A tyrosine set in a β-strand, close in sequence to a pair of aspartates, marks the site addressed here on a DUF2218 domain-containing protein from Photobacterium. The binder is a 115-residue nanobody. All structures and binding effects described below are computed, and none has been measured.

Target sequence: MAKVHISQLHHTFQRALTDMVAGEAIEARTFKKDRGIVVLKQDVDYFIFKQFGFDNKTLTFDSVGLLKQLKKAIAKEFPRSNMAWIVHFEGVTLIETLSADHSPQPSLF

Starting nanobody: QLQLVESGGGLVQAGGSMRLSCAASRNIERMLLGWHRQAPGKQRELVAKIYRTYAYYADSVKGRFTISRDNTKNTVYLQMNSLKVEDTAVYYCAATPLGEEEPYWGQGTQVTVSS

Predicted structure:
């Protein structure tokens, strides 16, 4: 688990998307871990996005649409945050298990 | 606005094959497409879904059913082989444009598998 300044959060996701392989996920949470964003790479240019906190939604994107959505979601879920907690996961098949308890879910990883 | 129209359902004997079609009213290229089914007294369940060329199947149909798409015809298909009586259900086409949360649904087509 690492901390990232909010001003760098979108760039952190953007960089991670270039390095991810299928079954990898990245999660960002607020300091209290009650709000956040999860991105799972299902396959080439096929991403599952989950947002929880003020909004709760699960959506499918290509990489271009995902980066646009991440800007909106960061603004929505981290409006007063200075830092975010970043967690990386591997071997993920179901995105729901990553945010079920508002903490990093260790189920398949 | 998106309209989906299923066709190809009907009566088939166990062990037989059937192909369902779902015609969309607009381009489907940037959509998550799927087939769901609902048997009497049960909840609607996912059967198969496809995004681009990536297909995923419920365990109960894996190896017997194949989802496919033809973007030039705005049509998604479900090829059903080795049909069983428990496959009897109303089959619904679903399409979710990227970035949308709720799918669009067709009206459904009945598939009845007789023993």
């Amino acid at each position: 688990m690492a901390k990232v300044h909010i001003s760098q959060l979108h760039h952190t996701f953007q960089r991670a998307l270039t390095d991810m392989v299928a079954g990898e996920a990245i999660e960002a949470r607020t300091f209290k871990k009650d709000r956040g964003i999860v991105v799972l790479k299902q396959d080439v240019d096929y991403f599952i996005f989950k947002q929880f906190g003020f909004d709760n939604k699960t959506l499918t994107f290509d990489s271009v649409g995902l980066l646009k959505q991440l800007k909106k979601a960061i603004a929505k879920e981290f409006p007063r945050s200075n830092m975010a907690w970043i967690v990386h996961f591997e071997g993920v098949t179901l995105i729901e298990t990553l945010s079920a308890d508002h903490s990093p879910q260790p189920s398949l990883f | 606005q998106l309209q989906l129209v299923e066709s190809g359902g009907g009566l088939v004997q166990a062990g037989g094959s059937m192909r369902l079609s779902c015609a969309a009213s607009r381009n489907i290229e940037r959509m998550l497409l799927g087939w769901h089914r609902q048997a009497p007294g049960k909840q609607r369940e996912l059967v198969a879904k496809i995004y681009r060329t990536y297909a995923y199947y419920a365990d109960s149909v894996k190896g017997r059913f194949t989802i496919s798409r033809d973007n030039t015809k705005n049509t998604v298909y479900l090829q059903m082989n080795s049909l069983k009586v428990e496959d009897t259900a109303v089959y619904y086409c679903a399409a979710t444009p990227l970035g949308e949360e709720e799918p669009y649904w067709g009206q459904g087509t009945q598939v009845t598998v007789s023993s």

Residues are numbered sequentially along each chain, not by an antibody scheme. The tyrosine is target Y46. In the starting model, binder Y51 and Y54 of CDR2 rest against it, while binder R30 and R52 form salt bridges with target D62 and D45, respectively. CDR3 runs along the target strand from K57 to F61. Each trial mutates the working design, meaning the best nanobody so far.

Trial 1 combines Y56→D in CDR2 with E102→D in CDR3. Neither original residue has a steady contact with the target. The binder bearing both mutations is predicted to stick better than the starting design and becomes the working design. The aspartates find no lasting partners either, so the contacts do not explain the gain.

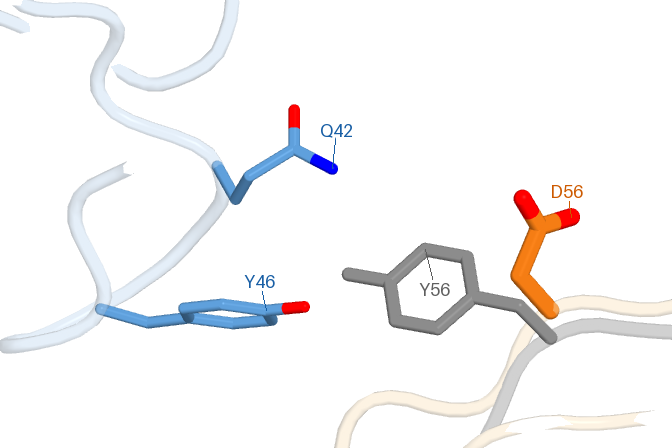
Binder Y56→D with target Q42 and Y46, showing the old side chain in gray, the new one in orange and target residues in blue. Only one of the repeated predictions is pictured each time, with dashes for its possible hydrogen bonds; the discussion ignores those that don't recur across predictions.

Trial 2 introduces Y51→G, L98→D and G99→R. Y51 lies against target Y46, L98 covers target T60, F61 and D62, and G99 shares a backbone hydrogen bond with T60. Grafting these mutations onto the working design greatly loosens its predicted grip. The nanobody adopts a different pose: D98 pairs with target K41 and contacts V44, while G51 and R99 only brush the surface. Losing the aromatic contact and the strand pairing together probably leaves too little to hold the original arrangement.

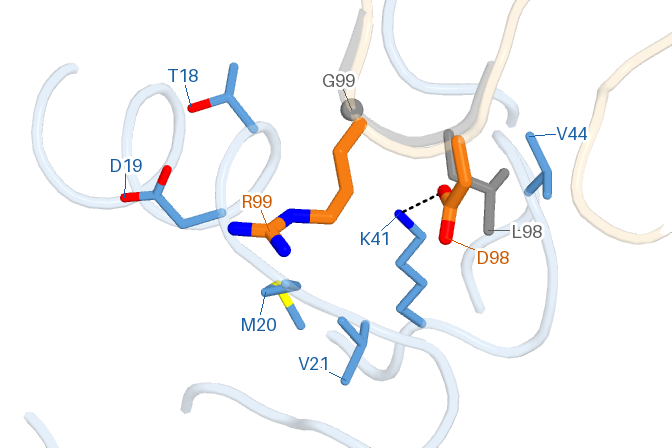
L98→D and G99→R with target T18 to V21, K41 and V44, the old binder superposed on the new pose.

Trial 3 makes R52→K, Y54→K and E101→D. In the working design, R52 only grazes target V44 and D45, Y54 contacts target D43 and Y46, and E101 lies along target K57 and L59. The resulting complex is predicted to bind far less tightly. K52 still skims D45 and K54 reaches target Q42, D43 and Y46, but D101 retains only L59. A flexible lysine may be a poor substitute for a flat ring, and aspartate may be too short to reach K57.

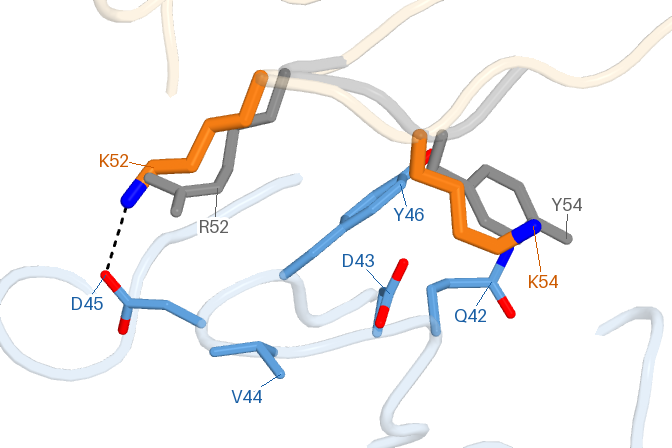
Y54→K and R52→K beside target residues Q42 to Y46.

Trial 4 joins Y51→L and Y54→F, at the tyrosines that contact target Y46, with E101→D beside target K57 and L59. This binder is expected to stick worse than the working design. The pose shifts, with L51 still on Y46, F54 on target D43 alone and D101 on L59 alone. Binder R52 gains salt bridges to target D45 and D62, which apparently do not repay the lost packing.

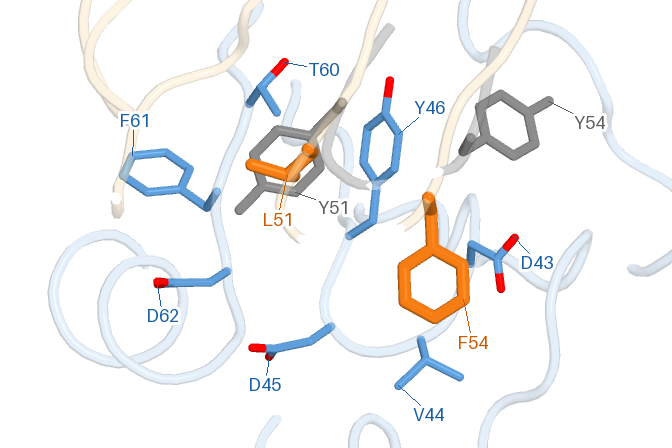
Y54→F and Y51→L with target D43 to Y46 and T60 to D62.

Trial 5 pairs R52→S with Y54→V, replacing the arginine that skims target V44 and D45 and the ring that meets target D43 and Y46. Adding these mutations loosens the modelled grip. In a shifted pose, V54 still contacts both residues and S52 lightly touches them. The smaller side chains probably cover this patch less fully.

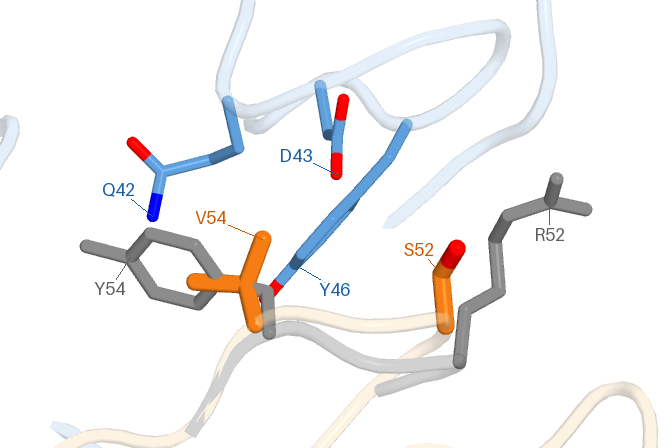
Y54→V and R52→S with target Q42, D43 and Y46, the old binder superposed on the new pose.

Trial 6 applies Y51→L and Y54→L to the two rings that lean on target Y46. The complex is computed to bind far less tightly than that of the working design, and no reliable pose emerges. Leucine is hydrophobic but lacks a flat face and a hydroxyl, which suggests that hydrophobicity alone does not satisfy this patch.

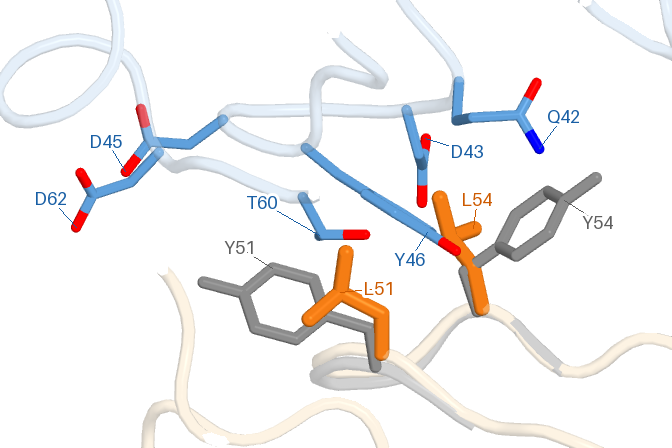
Y54→L and Y51→L placed on the earlier pose, near target D43, Y46 and T60.

Trial 7 combines Y51→F, at the contact with target Y46, and R52→S, on the fringe of target V44 and D45. The binder bearing them is predicted to stick less well. F51 keeps the Y46 contact, whereas S52 has no steady partner. The cost could lie with the missing hydroxyl, the missing positive charge or both.

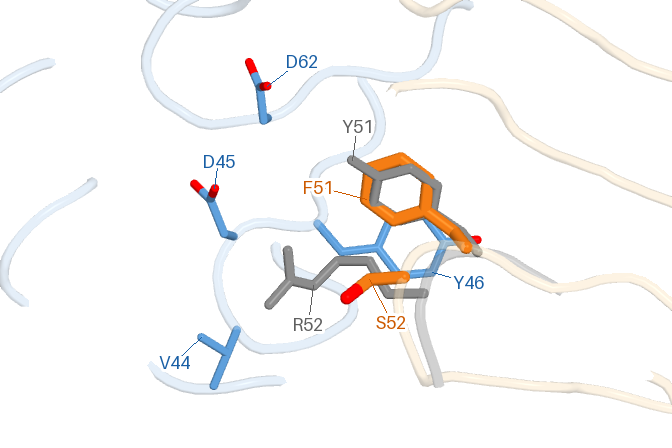
Y51→F and R52→S with target V44, D45, Y46 and D62.

Trial 8 makes Y54→A, at the contact with target D43 and Y46, and G99→T, at the backbone hydrogen bond to target T60. Grafting them on sharply weakens the predicted grip, and the variant cannot be placed with confidence. Alanine removes the ring, and β-branched threonine may disturb the backbone pairing, so both loops could be affected.

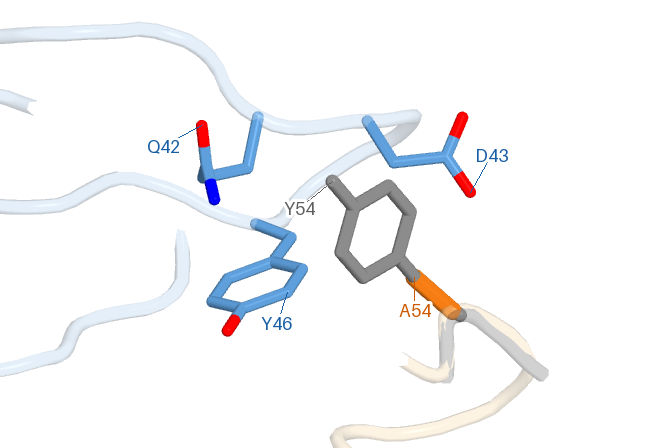
Y54→A placed on the earlier pose, with target Q42, D43 and Y46.

Trial 9 introduces L32→R in CDR1 and Y54→E. L32 lightly touches target Y46 and T60, and Y54 sits against target D43 and Y46. This complex is expected to bind much less tightly. Its pose is uncertain, but glutamate would plausibly be repelled by D43, and arginine may fit poorly between Y46 and T60.

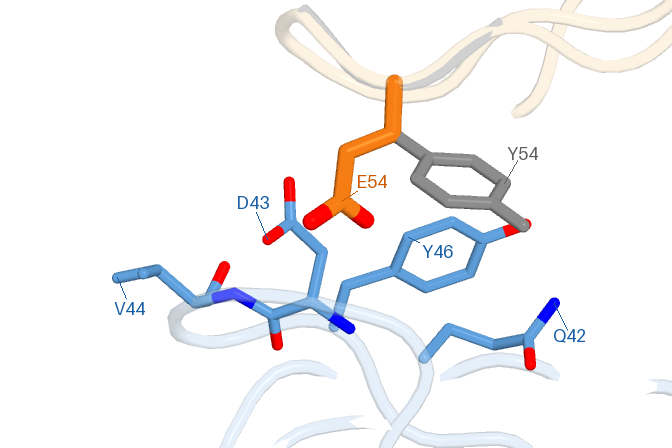
Y54→E placed on the earlier pose, with target Q42, D43, V44 and Y46.

Trial 10 makes L32→V alone, at the same glancing contact with target Y46 and T60. The binder bearing it is predicted to stick better than the working design, and the mutation is carried forward. V32 now settles against T60. Since the side chain is smaller, the gain probably reflects shape, with compact valine seating where leucine does not.

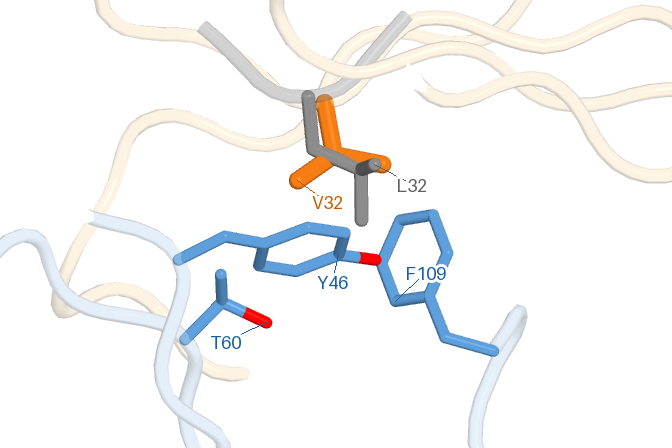
L32→V with target Y46, T60 and F109.

Trial 11 pairs K49→R with Y54→D. K49 has no steady partner, while Y54 now contacts target Q42, D43 and Y46. Adding the pair loosens the computed grip. R49 merely brushes target Y46 and E96. D54 still contacts D43 and Y46, but it places its negative charge close to that of D43, a likely source of repulsion.

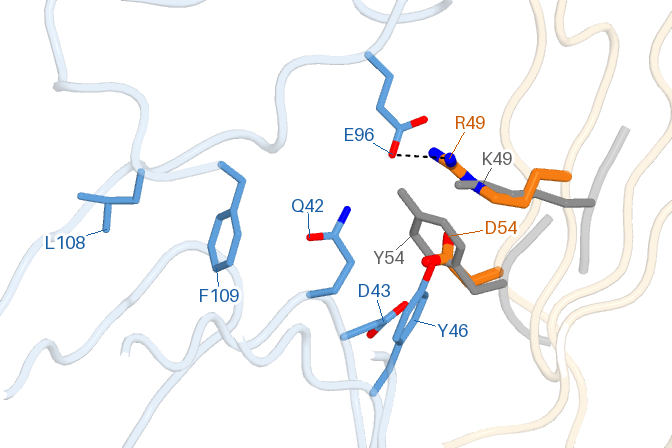
Y54→D and K49→R with target residues including Q42, D43, Y46 and E96.

Trial 12 makes T96→V and D102→E in CDR3, where neither residue steadily touches the target. The complex is predicted to bind more tightly, and both mutations enter the working design. V96 meets F109, the target's C-terminal residue, while the restored E102 remains without a partner. Exchanging a hydroxyl for a methyl group should suit a phenyl ring, making V96 the likelier contributor, although the trial does not isolate it.

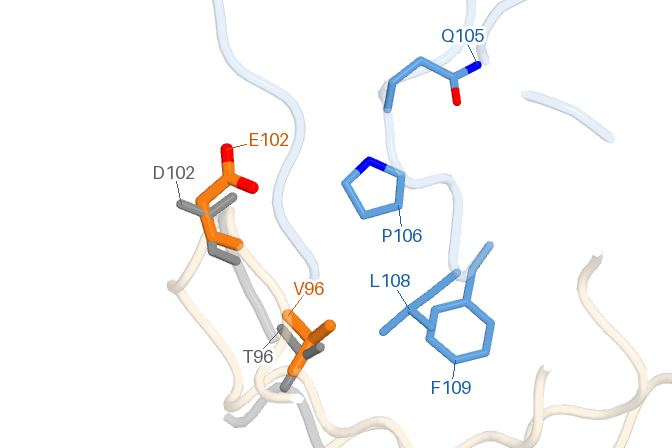
T96→V and D102→E with target Q105, P106, L108 and F109.

Trial 13 introduces V32→F and K49→W. Both original residues now lie against target F109, and V32 also contacts target T60. The binder bearing these mutations is expected to stick far worse, and the model yields no dependable pose. Two bulky rings may crowd the space occupied by the target's C-terminal tail.

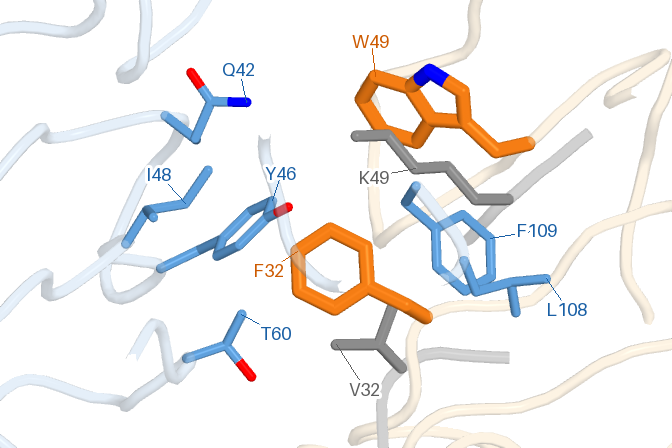
V32→F and K49→W with target residues including Y46, T60, L108 and F109.

Trial 14 combines L98→Q with P103→V. L98 spans target T60, F61 and D62, and P103 touches target L108. Grafting them on greatly loosens the modelled grip. Q98 keeps F61 and hydrogen-bonds to the D62 backbone but leaves T60, while V103 stays on L108. The new polar bond may not replace leucine's packing, and removing proline may also make CDR3 more flexible.

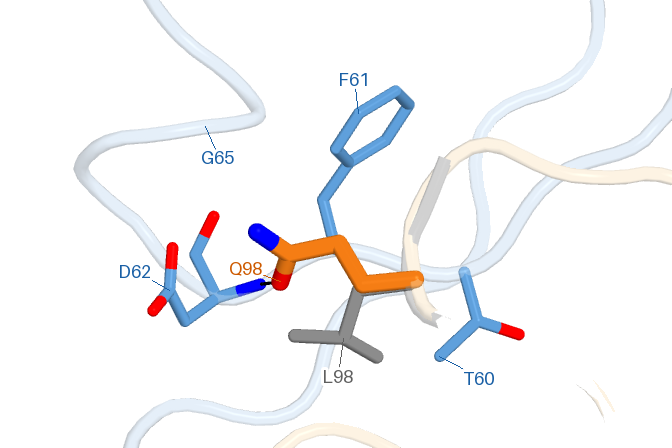
L98→Q with target T60, F61, D62 and G65.

Trial 15 makes G99→V alone, at the residue whose backbone bonds to that of target T60. The complex is computed to bind far less tightly, with no trustworthy pose. Glycine probably permits a close approach or a backbone conformation that a branched side chain prevents, consistent with the threonine variant in trial 8.

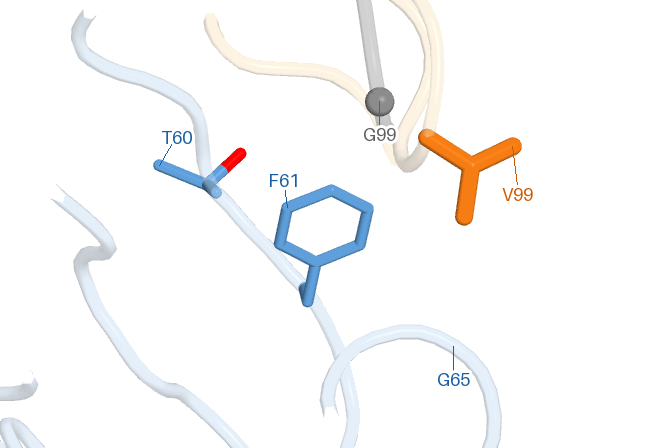
G99→V with target T60, F61 and G65.

Trial 16 applies Y51→P to a ring that rests on target Y46. The binder bearing it is predicted to stick far worse than the working design. P51 still touches Y46, but its neighbours rearrange. Binder V32 moves from target T60 to Y46, binder L98 also meets Y46, and binder Y54 leaves Y46 while gaining a backbone hydrogen bond with target D43. Proline may distort CDR2 as well as vacate the space the aromatic ring fills.

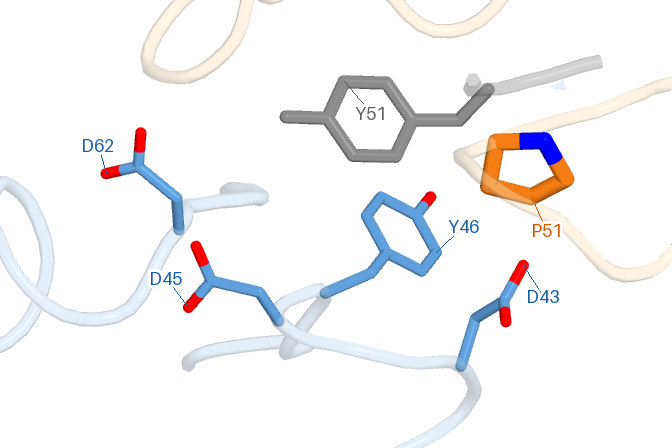
Y51→P with target D43, D45, Y46 and D62.

Trial 17 isolates R52→S, where the arginine only skims target V44 and D45. This mutation loosens the predicted grip. S52 has no steady contact, and binder H36 moves from target L108 to F109. Arginine may help through longer-range attraction to this acidic surface, and its loss could account for some of the decline in trials 5 and 7.

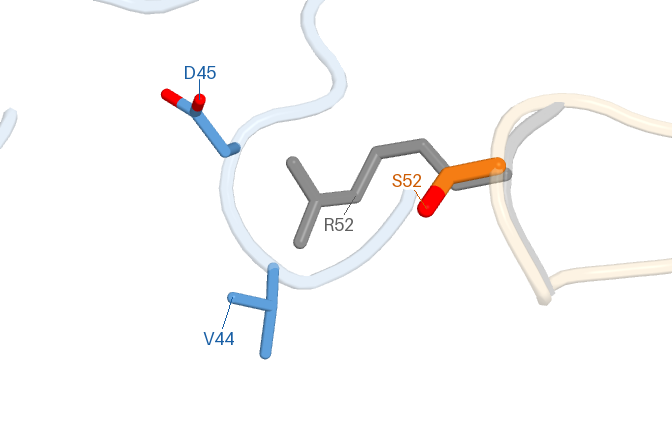
R52→S with target V44 and D45.

Trial 18 introduces M31→Y, A55→T and D56→Y, all at residues without steady target contacts. The complex is expected to bind more tightly, and all three are carried forward. Only Y56 engages the target, at T93 and L94. Elsewhere, binder V32 gains target Y46 and L108, and binder H36 bonds to the backbone of target S107. Binder V32 and K49 cease packing against target F109, and binder L98 leaves target D62. The added aromatic packing is a plausible cause, but Y56 has no steady contact in the starting design, so its value probably depends on its surroundings.

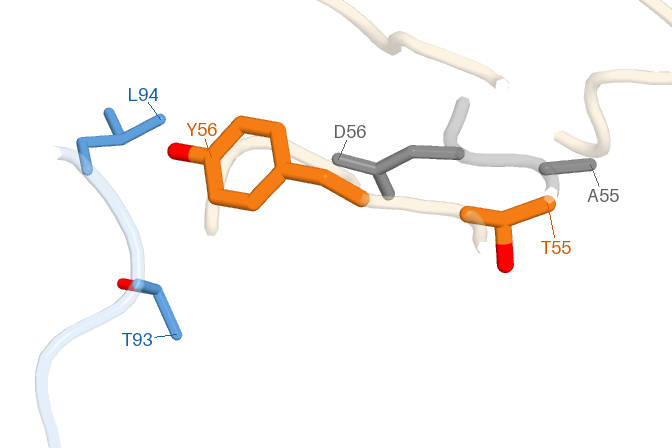
D56→Y and A55→T with target T93 and L94.

Trial 19 pairs Y54→F with Y56→L. Y54 contacts target Q42, D43 and Y46, and Y56 covers target T93 and L94. The binder bearing both is predicted to stick worse. F54 keeps the same partners, but L56 reaches only T93. Contacts with the target's tail also shift, as binder V32 and A94 gain F109 and binder R44 loses P106. Reduced coverage at position 56 or the missing hydroxyl at 54 could be responsible.

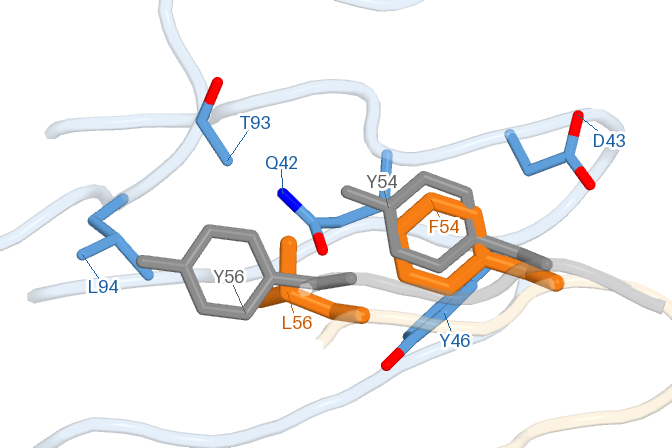
Y54→F and Y56→L with target Q42, D43, Y46, T93 and L94.

The best design overall is that of trial 18, which has a confidently modelled interface and is predicted to bind far better than the start. Its net mutations are M31→Y, L32→V, A55→T and T96→V, since positions 56 and 102 have returned to their original residues.

Final nanobody: QLQLVESGGGLVQAGGSMRLSCAASRNIERYVLGWHRQAPGKQRELVAKIYRTYTYYADSVKGRFTISRDNTKNTVYLQMNSLKVEDTAVYYCAAVPLGEEEPYWGQGTQVTVSS

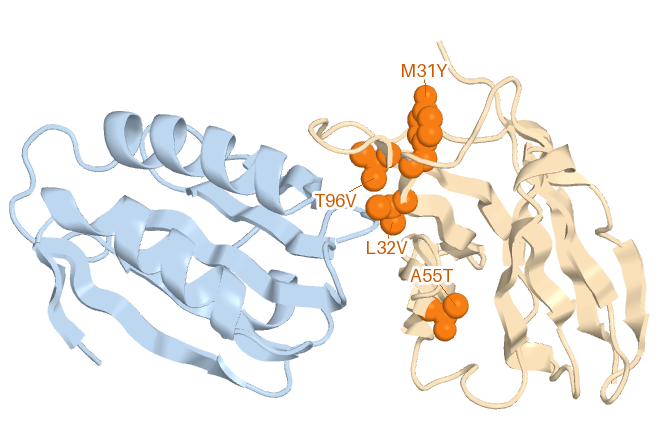
The whole final complex, with the target in pale blue, the binder in pale orange and side chains that differ from the start as orange spheres.

The predictions favor a binder that holds both the patch around target Y46 and the strand around target T60. At the first, they favor tyrosines at binder positions 51 and 54, with arginine at 52 near the target's aspartates. Every variant replacing either tyrosine fares worse, although position 54 is never changed alone. At the strand, they favor glycine at 99 for backbone pairing and compact valine at 32, each supported by a single mutation. Leucine at 98 and glutamate at 101 also appear preferred, on the evidence of combined mutations.

The target's loops extend the modelled interface. Binder Y56 covers target T93 and L94, and the small nonpolar binder residues V32, A94 and V96 gather around target L108. Binder K49 and H36 hydrogen-bond to the tail's backbone, while framework residues H36, R44 and W105 meet target P106. The predictions argue against branching at binder position 99, proline at 51 and serine at 52. Less directly, they also disfavor acidic residues at 54, polar ones at 98, and bulky replacements at 32 and 49.